# Substitutions in a nanobody designed against tRNA-specific adenosine deaminase

The target was bacterial tRNA-specific adenosine deaminase, which converts adenosine to inosine in tRNA. The site comprised its N-terminal segment and first helix, together with a nearby strand and the residues around it.

Target sequence: MIFSEEKINNYMDLALDEAKKAGERKEVPIGCIIVDNQTGEVISVGSNEREETQNAIKHAEIIAIEAACAKVGSWRLEHTSLFVTLEPCPMCAGAIINSRIEEVIFGASDPKAGSVGSINNLLAETRYNHQPEVLSGIKEQEAGDLLRNFFREIRRKK

Starting binder, a 126-residue nanobody: QVQLVESGGGPVEAGGSLRLSCAASGRTSDIASMAWFRQAPGKEREFLSVLILRLGGTSIADSVKGRFTMSRDPAKITVYLQMNGLKPEDTAVYYCAARYDFNLSGIRSEEKYDDWGQGTQVTVSS

The predicted pose of the binder on its target:
């Protein structure tokens, strides 16, 4: 792991802020940021946009990866860390591998779709040409509470 | 400084499971992270997993991910290593270690850990 405990905590708070923005737009509150490992600067943000765009692949991670690639002018994100509030799904885990992201930090586990330790672990598969370092459970309670509160509010409005 | 005591090792057949425990005593409030390492005969000590006590976050080595899980007792400084699907190549002495530095650089490197348990032997028969 490249960053201090304090920086990891602060970066996950930024990802949680993006998750809250998605919730305000009536999206599932999942947020993601990508950080330059050499400078410590946030190079992109993303939050869930599936409902707004009616596009199944508009997950927070995909949005953040696309923006990071555009900013750096390369498909290679080899010196970056991805912070996301929920365990990546299979699609997003694949995108992380393809973009060569060096480190993945996530909050809450996803027993229904998670592919970084729940259903399976695509990021630990050594037959792929890239395996990021993974840190899980950062701000897990807060990330999980955000999701639980969001779905509780949606049910109450029905 | 702390005392670390591993337990739960022993013989097990291939495909079996074991749960290792590491209990910390002494000045445990200063511990930043606790980790599991192992050393097979004739090999270098290998990082397996770490738990960051203040953040609750964990990281696990790719070689054992999906089979091994690290956790802790929420009330005490006791960490566990749940080992499933054991193979003969998992035969080793398993060590618990404590680190006091809150900088996460080198968290997988054995030289960053100041206090070590005496180890517990795990022997996986084929």
């Amino acid at each position: 792991m490249i960053f201090s405990e304090e920086k990891i905590n602060n970066y996950m708070d930024l990802a949680l802020d993006e998750a809250k923005k998605a919730g305000e737009r009536k999206e599932v509150p999942i947020g993601c940021i990508i950080v330059d490992n050499q400078t410590g600067e946030v190079i992109s943000v993303g939050s869930n946009e599936r409902e707004e765009t009616q596009n199944a692949i508009k997950h927070a991670e995909i949005i953040a990866i696309e923006a990071a690639c555009a900013k750096v002018g390369s498909w290679r994100l080899e010196h970056t860390s991805l912070f996301v509030t929920l365990e990546p799904c299979p699609m997003c885990a694949g995108a992380i591998i393809n973009s060569r992201i060096e480190e993945v930090i996530f909050g809450a586990s996803d027993p229904k779709a998670g592919s970084v330790g729940s259903i399976n672990n695509l990021l630990a598969e050594t037959r792929y040409n890239h395996q990021p370092e993974v840190l899980s459970g950062i701000k897990e309670q807060e990330a999980g509470d955000l999701l639980r509160n969001f779905f509780r509010e949606i049910r109450r409005k029905k | 400084q702390v005392q670390l005591v591993e337990s739960g090792g022993g013989p097990v057949e291939a495909g079996g499971s074991l749960r290792l425990s590491c209990a910390a005593s002494g000045r445990t409030s200063d511990i930043a992270s606790m980790a599991w390492f192992r050393q097979a005969p004739g090999k270098e000590r290998e990082f397996l997993s770490v738990l960051i006590l203040r953040l609750g976050g964990t990281s696990i080595a790719d070689s054992v991910k999906g089979r091994f899980t690290m956790s802790r007792d929420p009330a005490k400084i006791t960490v566990y290593l749940q080992m499933n699907g054991l193979k003969p190549e998992d035969t080793a002495v398993y060590y618990c270690a404590a680190r006091y530095d809150f900088n996460l650089s080198g968290i997988r490197s054995e030289e960053k850990y100041d206090d070590w348990g005496q180890g517990t032997q795990v022997t996986v028969s084929s």

Everything said here about structures and binding came from computational predictions, not measurements. Residues were numbered sequentially along each chain, not by an antibody scheme.

Initially, the binder's CDR2 lay along target V134 to S136, and its R54 formed a salt bridge with target E5. CDR3 met the target's N-terminal region, while framework residues D62 and K65 rested on target A124. Each trial modified the template, meaning the best design so far, and was compared with it.

## Trial 1: I52->F and T58->M

Binder I52 packed against target E5 and L135, and binder T58 hydrogen-bonded to target S136 through both backbone and side chain. The predicted consequence of I52->F with T58->M was greatly weakened binding. No reliable pose emerged, and the effects of the two substitutions could not be separated.

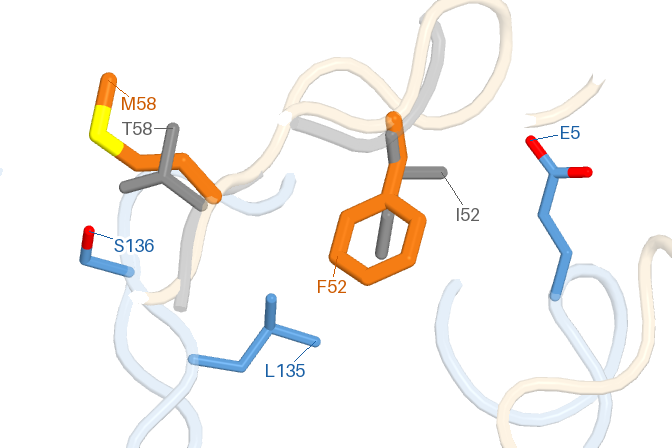
I52->F and T58->M near target E5, L135 and S136, with old side chains gray, new ones orange and target residues blue. Here and below, any dashes link polar atoms that lie close in one sampled model; some don't hold up in repeat predictions, and the text doesn't count them.

## Trial 2: L104->K

Binder L104, in CDR3, rested against target S4 and E5. The L104->K variant's predicted affinity sank far below the template's. The nanobody could not be placed confidently, suggesting that a charged side chain suited this position poorly despite the nearby glutamate.

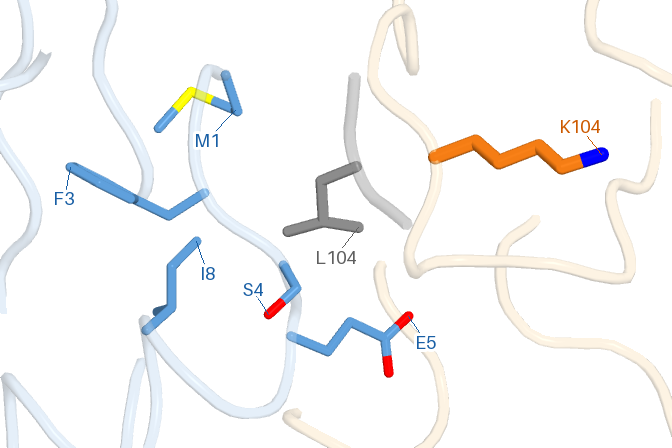
L104->K overlaid on the template's pose, with target M1, F3, S4, E5 and I8.

## Trial 3: S59->F

Binder S59 hydrogen-bonded to the backbone of target V134. S59->F on the binder sent modelled binding sharply down. No dependable complex resulted, perhaps because a rigid ring could not fit beside the target strand.

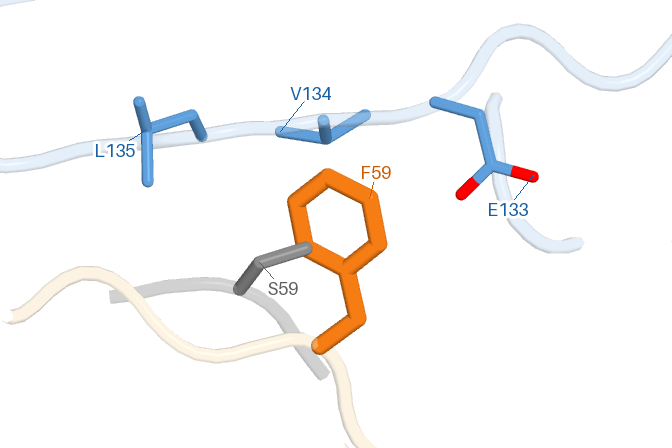
S59->F with target E133, V134 and L135.

## Trial 4: S33->R

Binder S33, in CDR1, only grazed target E5. S33->R was predicted to weaken binding greatly. The pose became uncertain; arginine may have crowded a spot where binder R54 already paired with that glutamate.

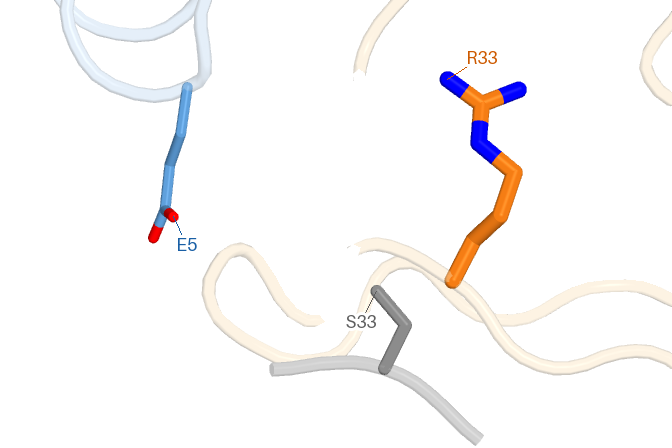
S33->R with target E5.

## Trial 5: T58->W

Binder T58 held target S136 through backbone and side-chain hydrogen bonds. The T58->W variant's computed affinity rose above the template's, and the substitution was carried forward. Tryptophan kept the backbone bond and packed against target S136, so its broad surface probably more than repaid the lost hydroxyl bond.

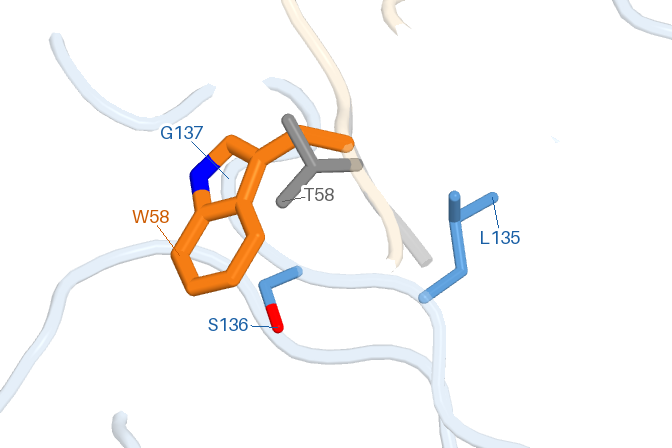
T58->W with target L135, S136 and G137.

## Trial 6: S59->M

Binder S59 still offered its hydroxyl to the backbone of target V134. With S59->M on the binder, predicted binding went up, and this variant became the template. Methionine traded that bond for packing against target M1, E133 and L135. Its flexible chain plausibly followed a surface that phenylalanine could not.

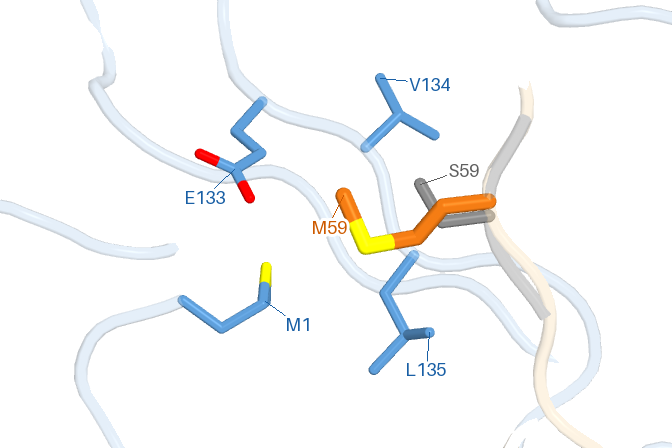
S59->M with target M1, E133, V134 and L135.

## Trial 7: L55->F and L104->F

Binder L55 contacted target E5, N9 and I138, while binder L104 now lay against target M1 and E5. The modelled consequence of L55->F with L104->F was much weaker binding. No convincing pose was found. Either ring, or both, may have exceeded the space available to leucine.

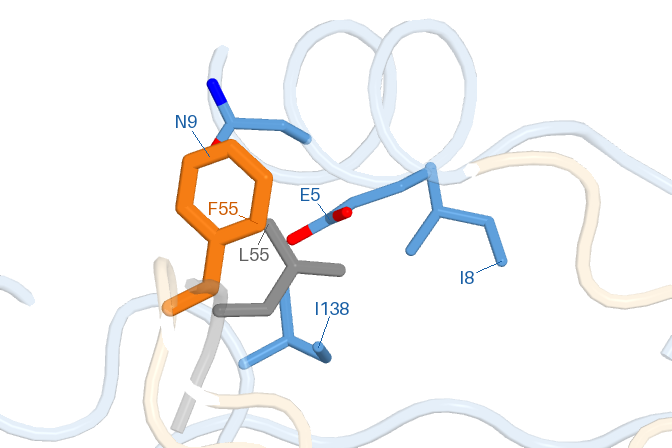
L55->F with target E5, I8, N9 and I138.

## Trial 8: G57->Y and L104->Y

Binder G57 lightly brushed target L135 through I138, and binder L104 touched target M1 and E5. With G57->Y and L104->Y, expected affinity fell far below the template's. The binder had no reliable placement. Added bulk was a plausible cause, though neither substitution was tested alone.

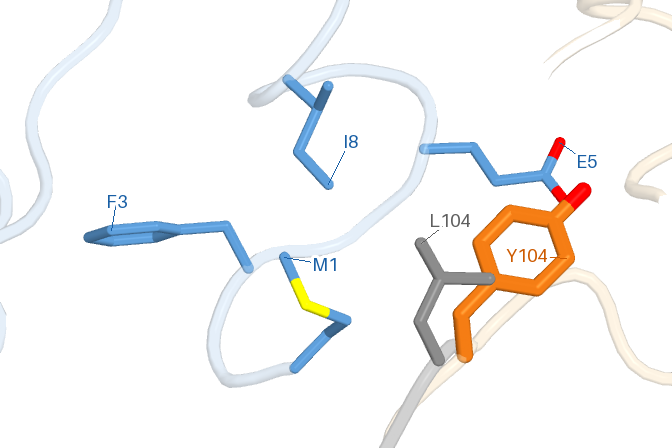
L104->Y overlaid on the template's pose, with target M1, F3, E5 and I8.

## Trial 9: G57->D and F102->W

Binder G57 skimmed target L135 through I138, and binder F102 leaned on target E5. G57->D and F102->W together drove predicted binding far down, leaving no trustworthy pose. A partly buried carboxylate or an oversized ring could have been responsible.

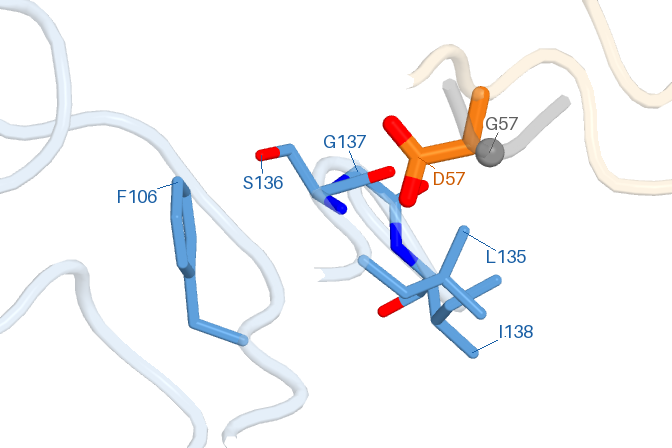
G57->D overlaid on the template's pose, with target F106 and L135 through I138.

## Trial 10: L104->R

Binder L104 sat against target M1 and E5. The computed result of L104->R was severely weakened binding. As with lysine, the pose was unresolved, reinforcing the inference that a long cationic chain could not replace leucine here.

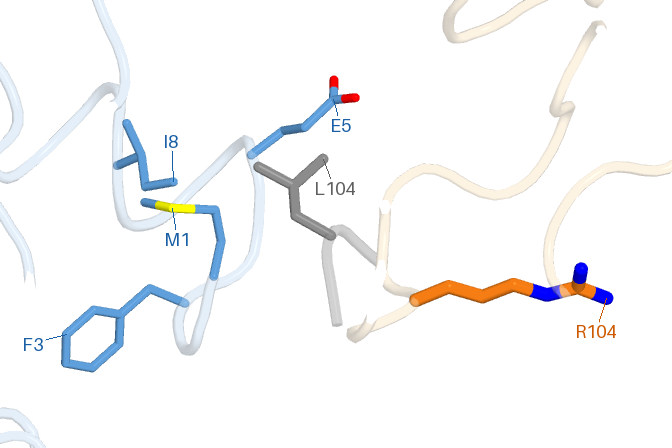
L104->R overlaid on the template's pose, with target M1, F3, E5 and I8.

## Trial 11: L55->Y

Binder L55 bridged the target's helix, at E5 and N9, and its loop residue I138. The L55->Y variant's predicted affinity dropped far below the template's. Tyrosine retained the helix contacts but lost target I138, suggesting that leucine fitted better between the two surfaces.

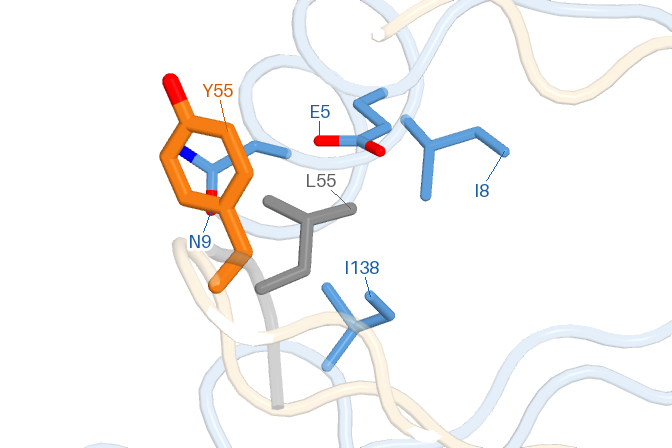
L55->Y with target E5, I8, N9 and I138.

## Trial 12: R108->Y

Binder R108, in CDR3, made only marginal contact with target E133. R108->Y on the binder brought modelled binding steeply down, with no credible pose. So slight a contact did not explain the loss, although longer-range charge attraction may have mattered.

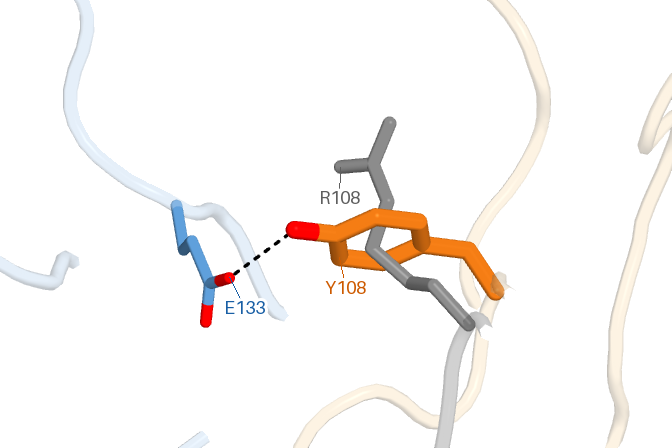
R108->Y with target E133.

## Trial 13: W58->T

Binder W58 packed against target S136 and bonded to its backbone. The predicted consequence of the reversion W58->T was weakened binding, so tryptophan stayed. Threonine kept the backbone bond and regained its side-chain bond, again implying that packing was worth more here.

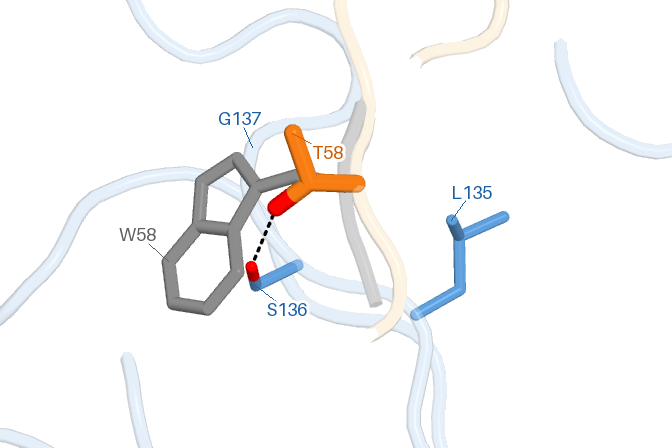
W58->T with target L135, S136 and G137.

## Trial 14: I52->R

Binder I52 touched target E5 and L135. The I52->R variant's expected affinity sank far below the template's. No well-defined complex emerged, possibly because a long, charged side chain fitted poorly against nonpolar target L135.

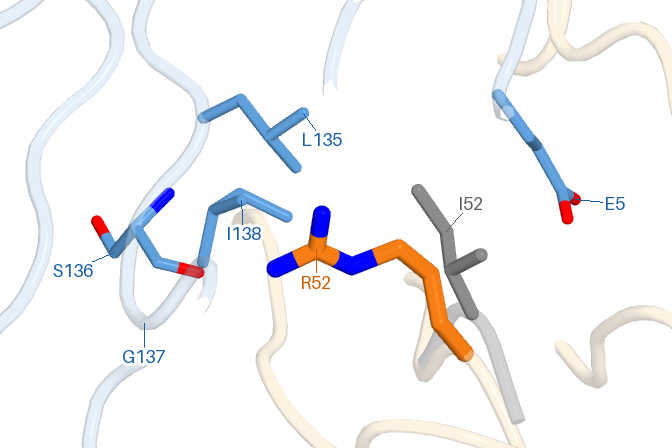
I52->R overlaid on the template's pose, with target E5 and L135 through I138.

## Trial 15: I52->L and I107->V

Binder I52 lay against target E5 and L135, whereas binder I107 had no persistent target contact. I52->L with I107->V moved predicted binding up, and both entered the template.

Binder L52 kept only the contact with target L135. Elsewhere, binder M59 exchanged target M1 for V134, and binder F102 reached target I8. Binder L104 left target M1 and E5 and formed a backbone hydrogen bond with target F3. The gain may have reflected this resettling of the interface, but neither substitution could be credited alone.

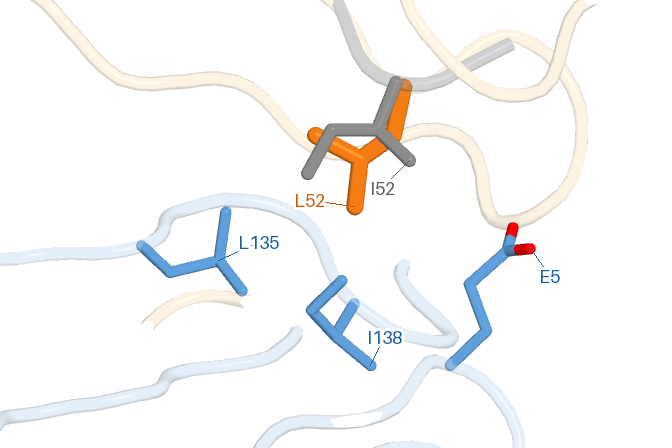
I52->L with target E5, L135 and I138.

## Trial 16: N103->L

Binder N103 packed against target F3. N103->L was computed to weaken binding greatly. Leucine only grazed target S4, and binder F102 lost its backbone bond to target E5 and its contact with target I8. Binder M59 and L104 returned to their earlier packing partners. Asparagine may therefore have supported the shape of CDR3.

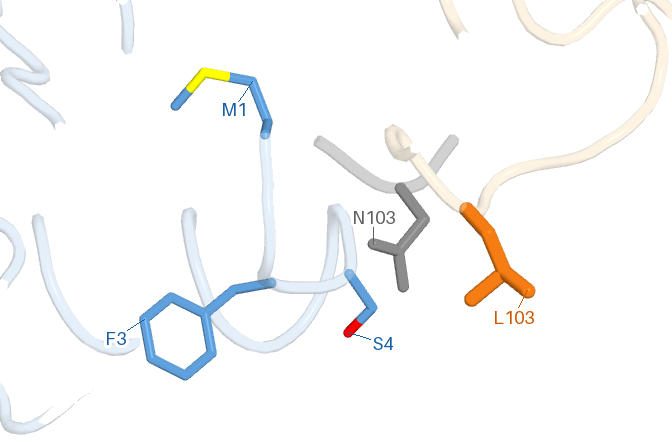
N103->L with target M1, F3 and S4.

## The final design and what the target favored

The best design came from trial 15 and carried I52->L, T58->W, S59->M and I107->V. Its predicted binding was far better than the starting design's, and its interface was modelled with confidence.

Final sequence: QVQLVESGGGPVEAGGSLRLSCAASGRTSDIASMAWFRQAPGKEREFLSVLLLRLGGWMIADSVKGRFTMSRDPAKITVYLQMNGLKPEDTAVYYCAARYDFNLSGVRSEEKYDDWGQGTQVTVSS

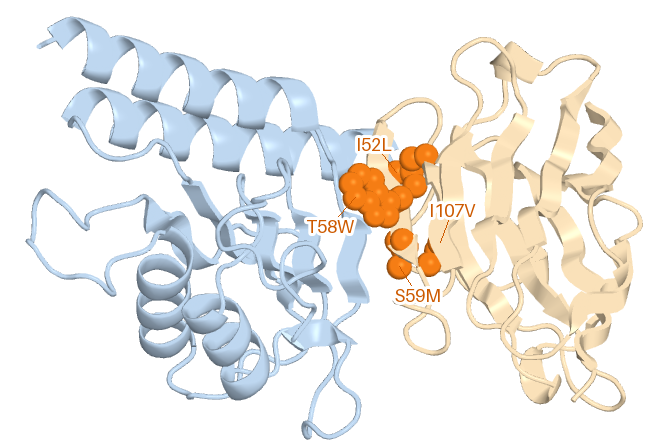
The final complex, with the target pale blue, the binder pale orange and side chains that differ from the start as orange spheres.

The predictions favored a CDR2 that bonded to the backbone of target S136 and covered that strand with largely nonpolar side chains. On the binder, this meant broad W58 against target S136 and G137, flexible M59 against target V134 and L135, and aliphatic L52 and L55 against target L135 and I138, respectively.

In CDR3, they favored keeping F102, N103 and L104, which together packed against target F3, E5, I8 and E103 and made backbone bonds to target F3 and E5. Positively charged binder R54 and R108 formed salt bridges with target E5 and E133, and framework D62 and K65 remained on target A124.

The predictions argued against new positive charges at binder positions 33, 52 and 104, against phenylalanine at 59, against tyrosine at 55 or 108, and against leucine at 103. Replacing binder G57, enlarging F102 and placing rings at 52 or 104 also fared poorly, but were tried only in paired substitutions, so their individual costs remained uncertain.